# Side-chain swaps in a minibinder against chorismate mutase

The starting design was an 82-residue minibinder, modelled with its first helix lying across the β-sheet of chorismate mutase from Kineosporia. All structures and binding outcomes described here came from computational prediction, and none was measured.

Target sequence: MVVRAVRGATQVDVDEREHVLERTRELVSEVMEANKLDQDSIISIFFTATQDVASVAPALAARQLGLNEPALICVQEMHVEGAMPMLVRLVAHIETDLARDEIQNRYLRGTDKLRVGVPPIPGVLPGD

Starting design: HRRLRLFRAVAADFLRERMEEAAEYSDEPTITIPLYISGNFSLDDVRARASAFREAFAELVEEFRRRGDAKGYRLPIRISDQ

In silico complex, binder last:
């Protein structure tokens, strides 16, 4: 059993509390279902949000799904001109027997351009 | 305390990724992280995780300073009581 990272992202249409929470719950649910996670296997979920998403902390969405065991952290992304707006990302660190190539990252609502490890655009941020 | 050691390691991994990202866009990046720590934790457990996060950040700031990549990293940590 090892620690691995699972990544995901989504966009919101507007910075309104209930909309942000709904889209973030969708993202968290997709990540958990795709990787067959229960909260006992999750060490932490780190949420990042672009500066134009400020109505609510995305971590509240995970609490609404009943995730009480993992550490839930929210961080604001640094503004980068030309970067994708209205973005919520997460990194979940899990304890798992899954191999690295069995991890299912989930990029929703047009965020598939953020997929790390797919070589379509050289010079974009590296990562796994 | 196994969970706390794991949290420290994963926090360091997360922070490194964010700091590497910031360093690509500035010689003097400023990182502000409004830290919400939520979960089924006692106040002491929240404080321990906040401390682990701050320690990981301080170590990374020193590493990045030695590399000459960054100055002025700041981590405003806020602990949620909810």
């Amino acid at each position: 059993m090892v620690v691995r990272a699972v990544r995901g992202a989504t966009q919101v249409d507007v910075d309104e509390r209930e909309h942000v929470l709904e889209r973030t719950r969708e993202l968290v649910s997709e990540v958990m279902e795709a990787n067959k996670l229960d909260q006992d296997s999750i060490i932490s979920i780190f949420f990042t949000a672009t500066q134009d998403v400020a109505s609510v902390a995305p971590a509240l969405a995970a609490r609404q799904l009943g995730l009480n065991e993992p550490a839930l952290i929210c961080v604001q992304e640094m503004h980068v001109e030309g970067a994708m707006p209205m973005l919520v990302r997460l990194v979940a660190h899990i304890e798992t027997d899954l191999a690295r190539d069995e991890i299912q990252n989930r990029y929703l609502r047009g965020t598939d351009k953020l997929r790390v490890g797919v070589p379509p655009i050289p010079g974009v941020l590296p990562g796994d | 305390h196994r969970r706390l050691r794991l949290f420290r390691a994963v926090a360091a991994d997360f922070l490194r990724e964010r700091m590497e990202e910031a360093a690509e866009y500035s010689d003097e990046p400023t990182i502000t992280i409004p830290l919400y720590i939520s979960g089924n934790f006692s106040l002491d457990d929240v404080r321990a995780r906040a401390s682990a996060f701050r320690e990981a950040f301080a170590e990374l700031v020193e590493e990045f300073r030695r590399r000459g990549d960054a100055k002025g990293y700041r981590l405003p940590i806020r602990i949620s009581d909810q």

Along that helix, binder L6, F7, V10 and F14 covered a largely hydrophobic surface formed by target I43, F46, T48, A71, I73, V75 and H93, while binder A22 and Y25 met target M78. Binder R2, E17 and E21 formed salt bridges with target E95, R7 and R89, respectively. The binder's strands, a loop and its second helix completed the interface. This design was the first baseline, and each mutant was built on and compared with the baseline of the moment.

## 1. F14->V/Y36->K

F14->V/Y36->K was predicted to bind worse. Binder F14 had rested against target F46, T48 and V75, whereas Y36, on the binder's second strand, made only glancing contact. The mutant could not be placed reliably. Loss of the large phenyl ring was a plausible cause, although the swaps were not separated.

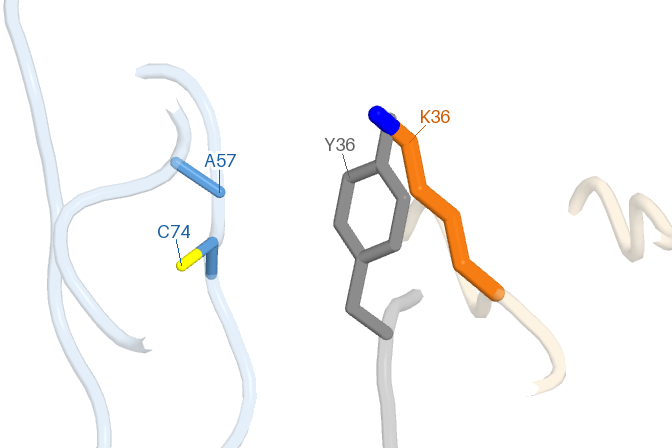
Binder Y36->K near target A57 and C74, with the old side chain in gray, the new one in orange and target residues in blue. In every panel, a dashed line is a polar contact in that particular model; the text counts only contacts that most of the models share.

## 2. F7->I/R18->W

By the score, F7->I/R18->W was inferior. In the first helix, binder F7 had covered target A71 and I73, and binder R18 had sat near the like-charged target R89. No dependable pose emerged, so any relief of repulsion may have been outweighed by the lost phenyl ring or the bulk of tryptophan.

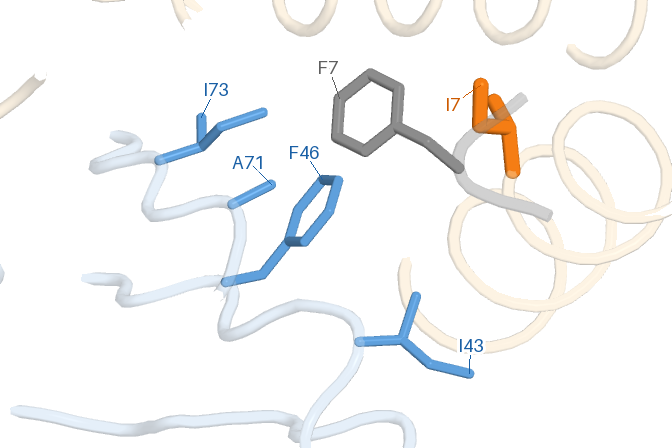
Binder F7->I with target I43, F46, A71 and I73.

## 3. A11->I

The single swap A11->I was predicted to be damaging. Binder A11 had only grazed target F46, and the mutant's binding mode was uncertain. A larger, β-branched residue may have crowded this face of the helix or favored helix formation less than alanine.

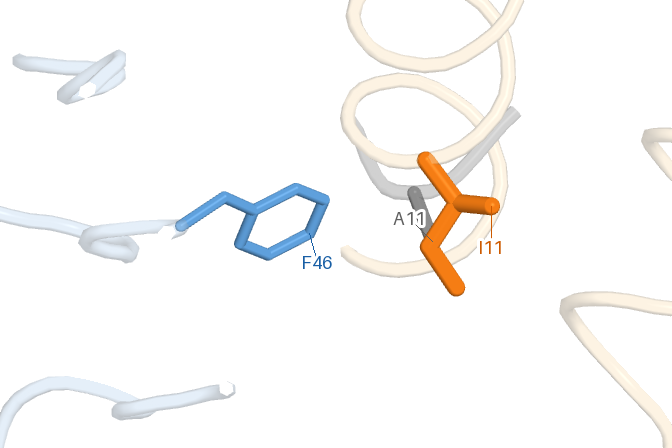
Binder A11->I beside target F46.

## 4. F7->Y/F14->Y

The mutant F7->Y/F14->Y was predicted to bind worse. Both binder rings had lain on mostly nonpolar surface, F7 on target A71 and I73 and F14 on target F46, T48 and V75. The tyrosines gave no trustworthy complex, perhaps because burying a hydroxyl without a hydrogen-bond partner is costly.

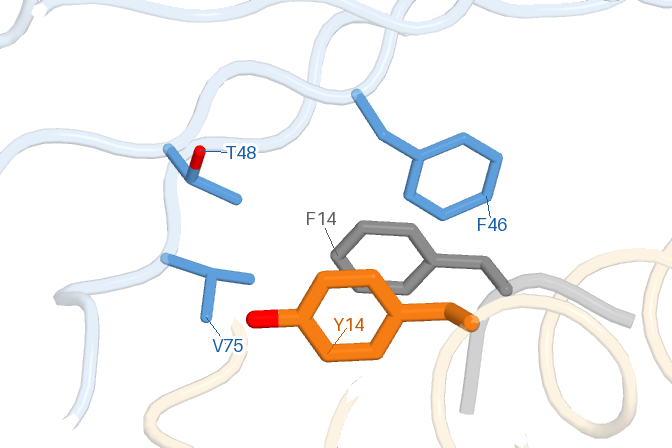
Binder F14->Y, laid onto the baseline pose, with target F46, T48 and V75.

## 5. V10->T/S38->D

V10->T/S38->D was superior by the score and became the baseline. Threonine, similar in shape to valine, kept the packing against target I43, F46 and H93 and added a hydrogen bond to target S44. In the binder loop, D38 formed a salt bridge with target R63, where serine had made a hydrogen bond. Elsewhere, binder E21 lost its salt bridge to target R89. Each swap matched a polar group to a nearby partner, so either could have supplied the gain.

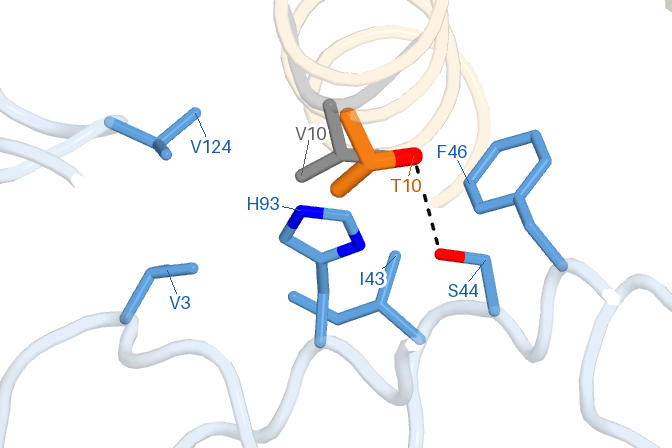
Binder V10->T with target I43, S44, F46 and H93.

## 6. E21->N

E21->N was predicted to be tolerated, scoring about level with the baseline, and was not kept. Binder E21 by now only brushed target R89, and asparagine was similarly peripheral near target G123 and V124. This helix position apparently contributed little in that baseline.

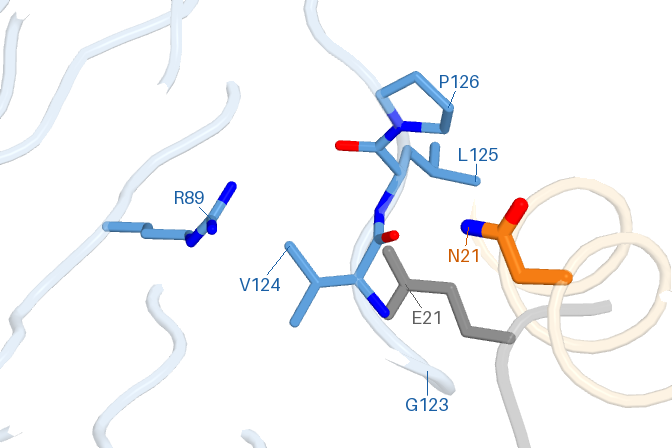
Binder E21->N near target R89, G123 and V124.

## 7. D13->V/F14->W

Predicted binding was worse for D13->V/F14->W. Valine could not reproduce the hydrogen bond from binder D13 to target H93, and tryptophan may have been too large for the site at target F46, T48 and V75. Without a reliable model of the complex, both explanations remained conjecture.

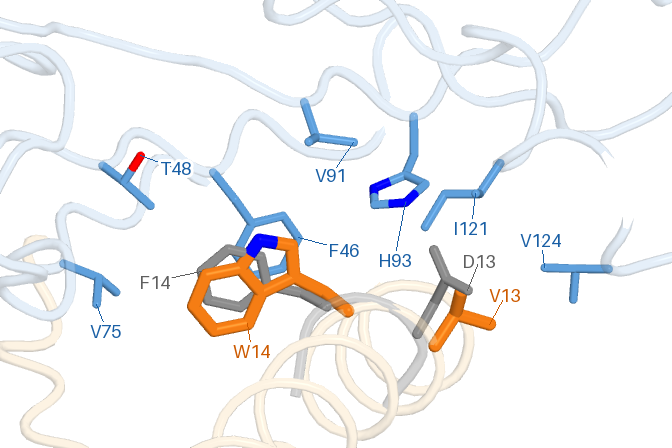
Binder D13->V/F14->W with target F46, T48, V75 and H93.

## 8. L6->K/F41->M

L6->K/F41->M was far inferior by the score. Binder L6 had lain against target I43, while binder F41, in a loop, only skimmed target N68, E69 and P70. The mutant found no convincing pose. Placing a charge against isoleucine seemed the likelier fault, but that swap was not tested alone.

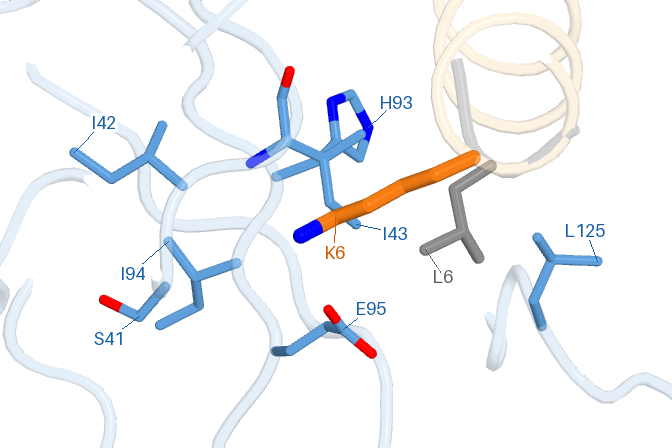
Binder L6->K, laid onto the baseline pose, with target I43, H93 and E95.

## 9. F14->T/Y25->I

The pair F14->T/Y25->I was predicted to be severely damaging. It removed aromatic rings from the binder's first helix, one over target F46, T48 and V75 and the other over target M78 and V80. The binder's placement became uncertain, possibly because the shorter, β-branched replacements could not cover those surfaces.

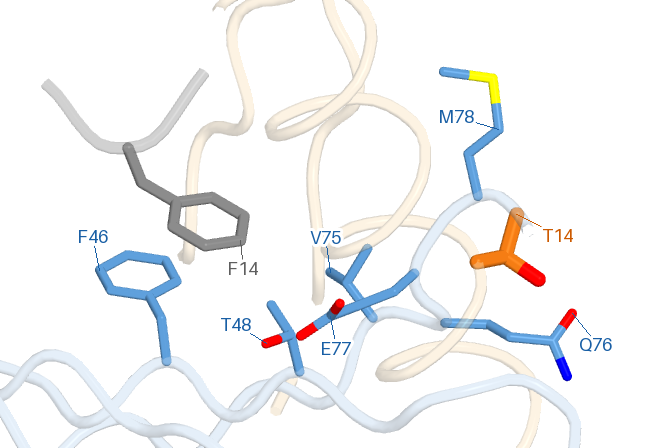
Binder F14->T, laid onto the baseline pose, with target F46, T48 and V75.

## 10. R18->Y

R18->Y was predicted to bind far better and was carried forward as the baseline. Binder R18 had held a positive charge close to target R89. Tyrosine removed that charge from the helix and hydrogen-bonded to the backbone of target M78. Exchanging repulsion for attraction probably explained the gain, which came even though binder Y25 lost its packing against target M78.

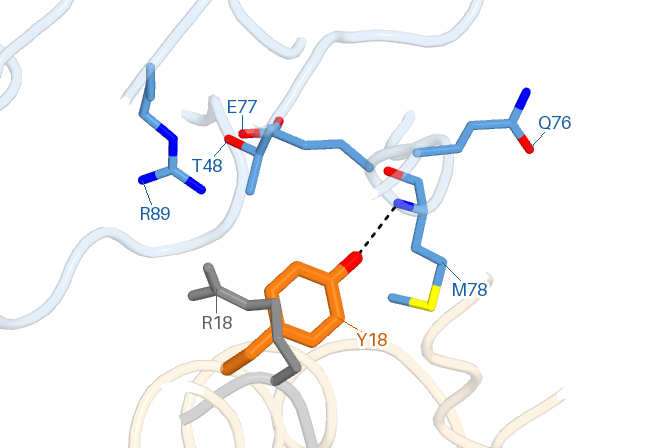
Binder R18->Y with target Q76, E77, M78 and R89.

## 11. L35->A/Y36->L

L35->A/Y36->L was inferior to the new baseline by the score. On the second strand, binder L35 had leaned on target I73, but alanine held no consistent contact. Binder position 36 remained at the fringe of target A57. The binder shifted, and its D38 lost the salt bridge to target R63, suggesting that this strand helped to set the pose.

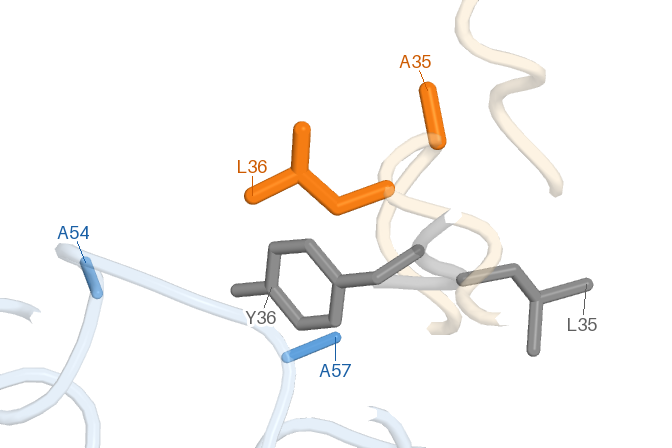
Binder L35->A/Y36->L near target A54 and A57, with the old binder laid onto the new pose.

## 12. F14->I/D38->Y

Much worse binding was predicted for F14->I/D38->Y. The binder gave up both the ring lying on target F46, T48 and V75 and the charge paired with target R63. No credible arrangement was obtained, and either loss could have been responsible.

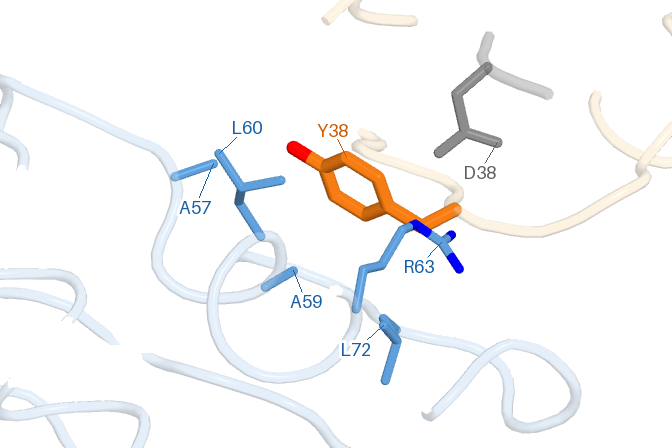
Binder D38->Y, laid onto the baseline pose, with target A59, R63 and L72.

## 13. D13->Y/E17->Y

D13->Y/E17->Y was predicted to be strongly damaging. Binder D13 had hydrogen-bonded to target H93, and binder E17 had paired with target R7. The mutant's pose was unresolved, but this polar flank of the helix seemed better served by carboxylates than by bulky neutral rings.

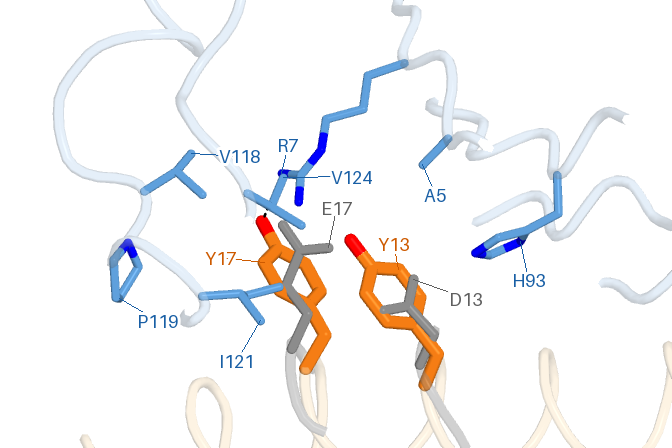
Binder D13->Y/E17->Y with target R7, H93 and P119.

## 14. L6->I

The swap L6->I was far inferior by the score. Isoleucine still lay against target I43, so the local contact did not explain the drop. Farther away, binder Y18 lost its hydrogen bond to target M78 and binder N40 its packing on target R63, hinting that altered branching had effects across the interface.

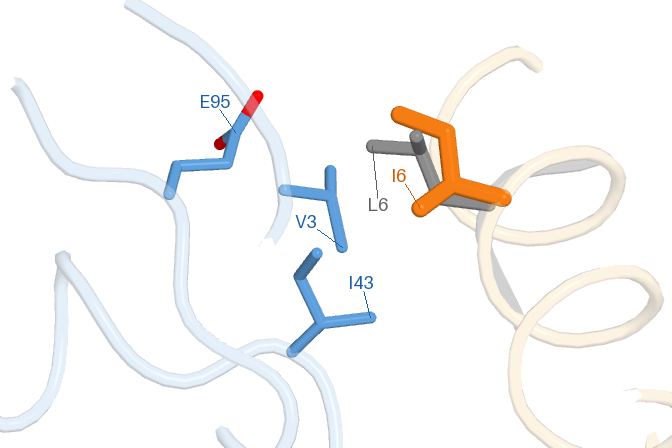
Binder L6->I with target V3, I43 and E95.

## 15. Y36->L

On its own, Y36->L was predicted to bind worse. The binder's tyrosine had lightly touched target A57, and leucine made equally slight contact with target L72. Binder N40 and F53 lost packing on target R63 and I73, respectively, but other packing appeared, leaving no clear explanation.

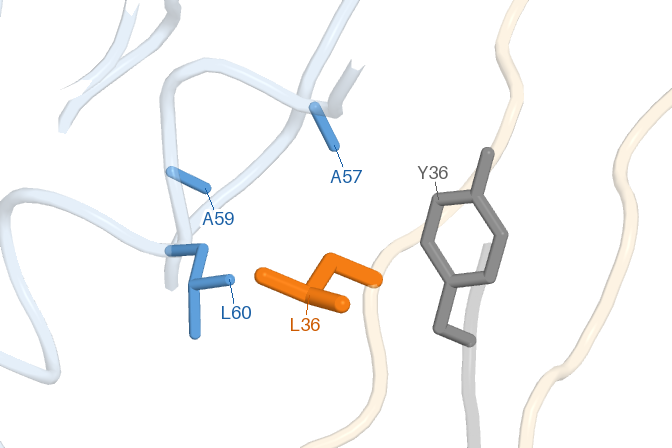
Binder Y36->L near target A57, A59 and L60.

## 16. A22->S/L35->N

A22->S/L35->N was predicted to be damaging. Serine preserved the helix's contact with target M78, whereas asparagine failed to replace leucine against target I73. The pose moved, and binder F53 lost its packing on target F46 and I73. As in mutant 11, this pointed to a need for a sizeable hydrophobic residue at binder position 35, though neither mutant isolated it.

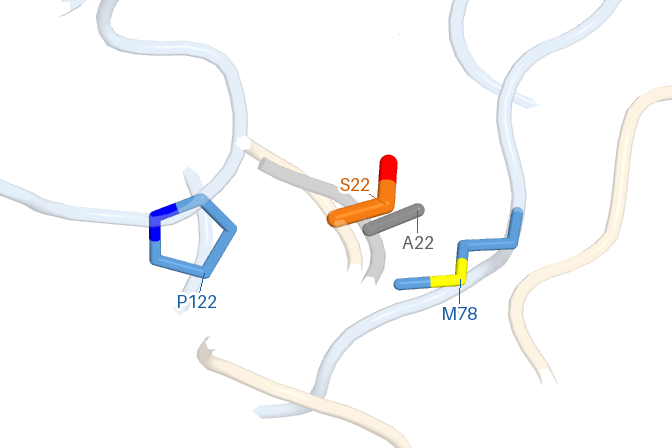
Binder A22->S with target M78 and P122.

## 17. Y36->L/R49->H

Y36->L/R49->H was predicted to be advantageous and became the baseline. Binder L36 made a backbone-to-backbone hydrogen bond with target C74, of the kind that pairs strands. In the second helix, binder H49 grazed target A71, as arginine had. Since Y36->L alone had been inferior on the same baseline, R49->H made the difference in this combination. Its own contact did not show why, and it may have acted indirectly on the strand's position.

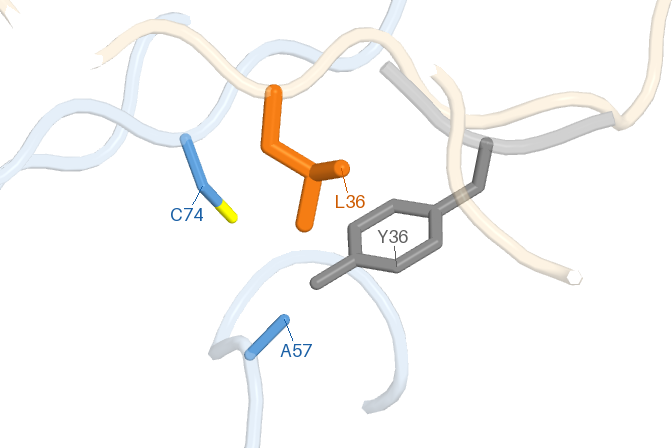
Binder Y36->L near target A57 and C74, with the old binder laid onto the new pose.

## 18. F53->S

F53->S was predicted to bind far worse. From the second helix, binder F53 had reached target F46 and I73, while serine made no lasting contact. The binder moved, and its Y18 lost contacts with target V75 and Q76. The ring probably completed the hydrophobic center and steadied the pose.

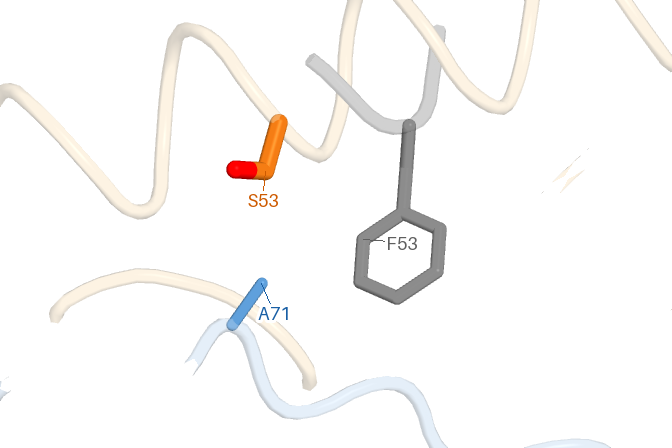
Binder F53->S near target A71, with the old binder laid onto the new pose.

## The final design and what the target favors

The best design was mutant 17, which carried V10->T/R18->Y/Y36->L/S38->D/R49->H. It was far superior to the start by the score, and its interface was predicted with confidence.

Final design: HRRLRLFRATAADFLREYMEEAAEYSDEPTITIPLLIDGNFSLDDVRAHASAFREAFAELVEEFRRRGDAKGYRLPIRISDQ

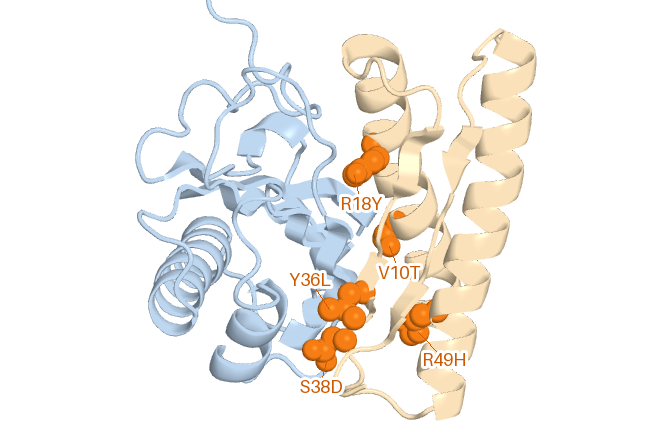
The final complex, with the target in pale blue, the binder in pale orange and side chains that differ from the start as orange spheres.

The predictions favored a hydrophobic center over target I43, F46, I73 and V75, made of binder leucines at 6 and 35 and phenylalanines at 7, 14 and 53. Single swaps supported L6 and F53 directly, along with a small residue at 11. Evidence for the others came from paired swaps, although every mutant lacking F14 was inferior.

Around that center, the predictions favored polar groups with specific partners. The clearest was binder Y18, bonding to the backbone of target Q76 and M78. Binder T10 facing target S44 and binder D38 facing target R63 were favored as a pair, as was retaining binder D13 and E17 opposite target H93 and R7. Binder L36, alongside target C74, was advantageous only with binder H49.

The predictions argued against a positive charge beside target R89, against shrinking the central side chains or making them polar without a partner, and against assuming that a swap as conservative as leucine to isoleucine would be harmless.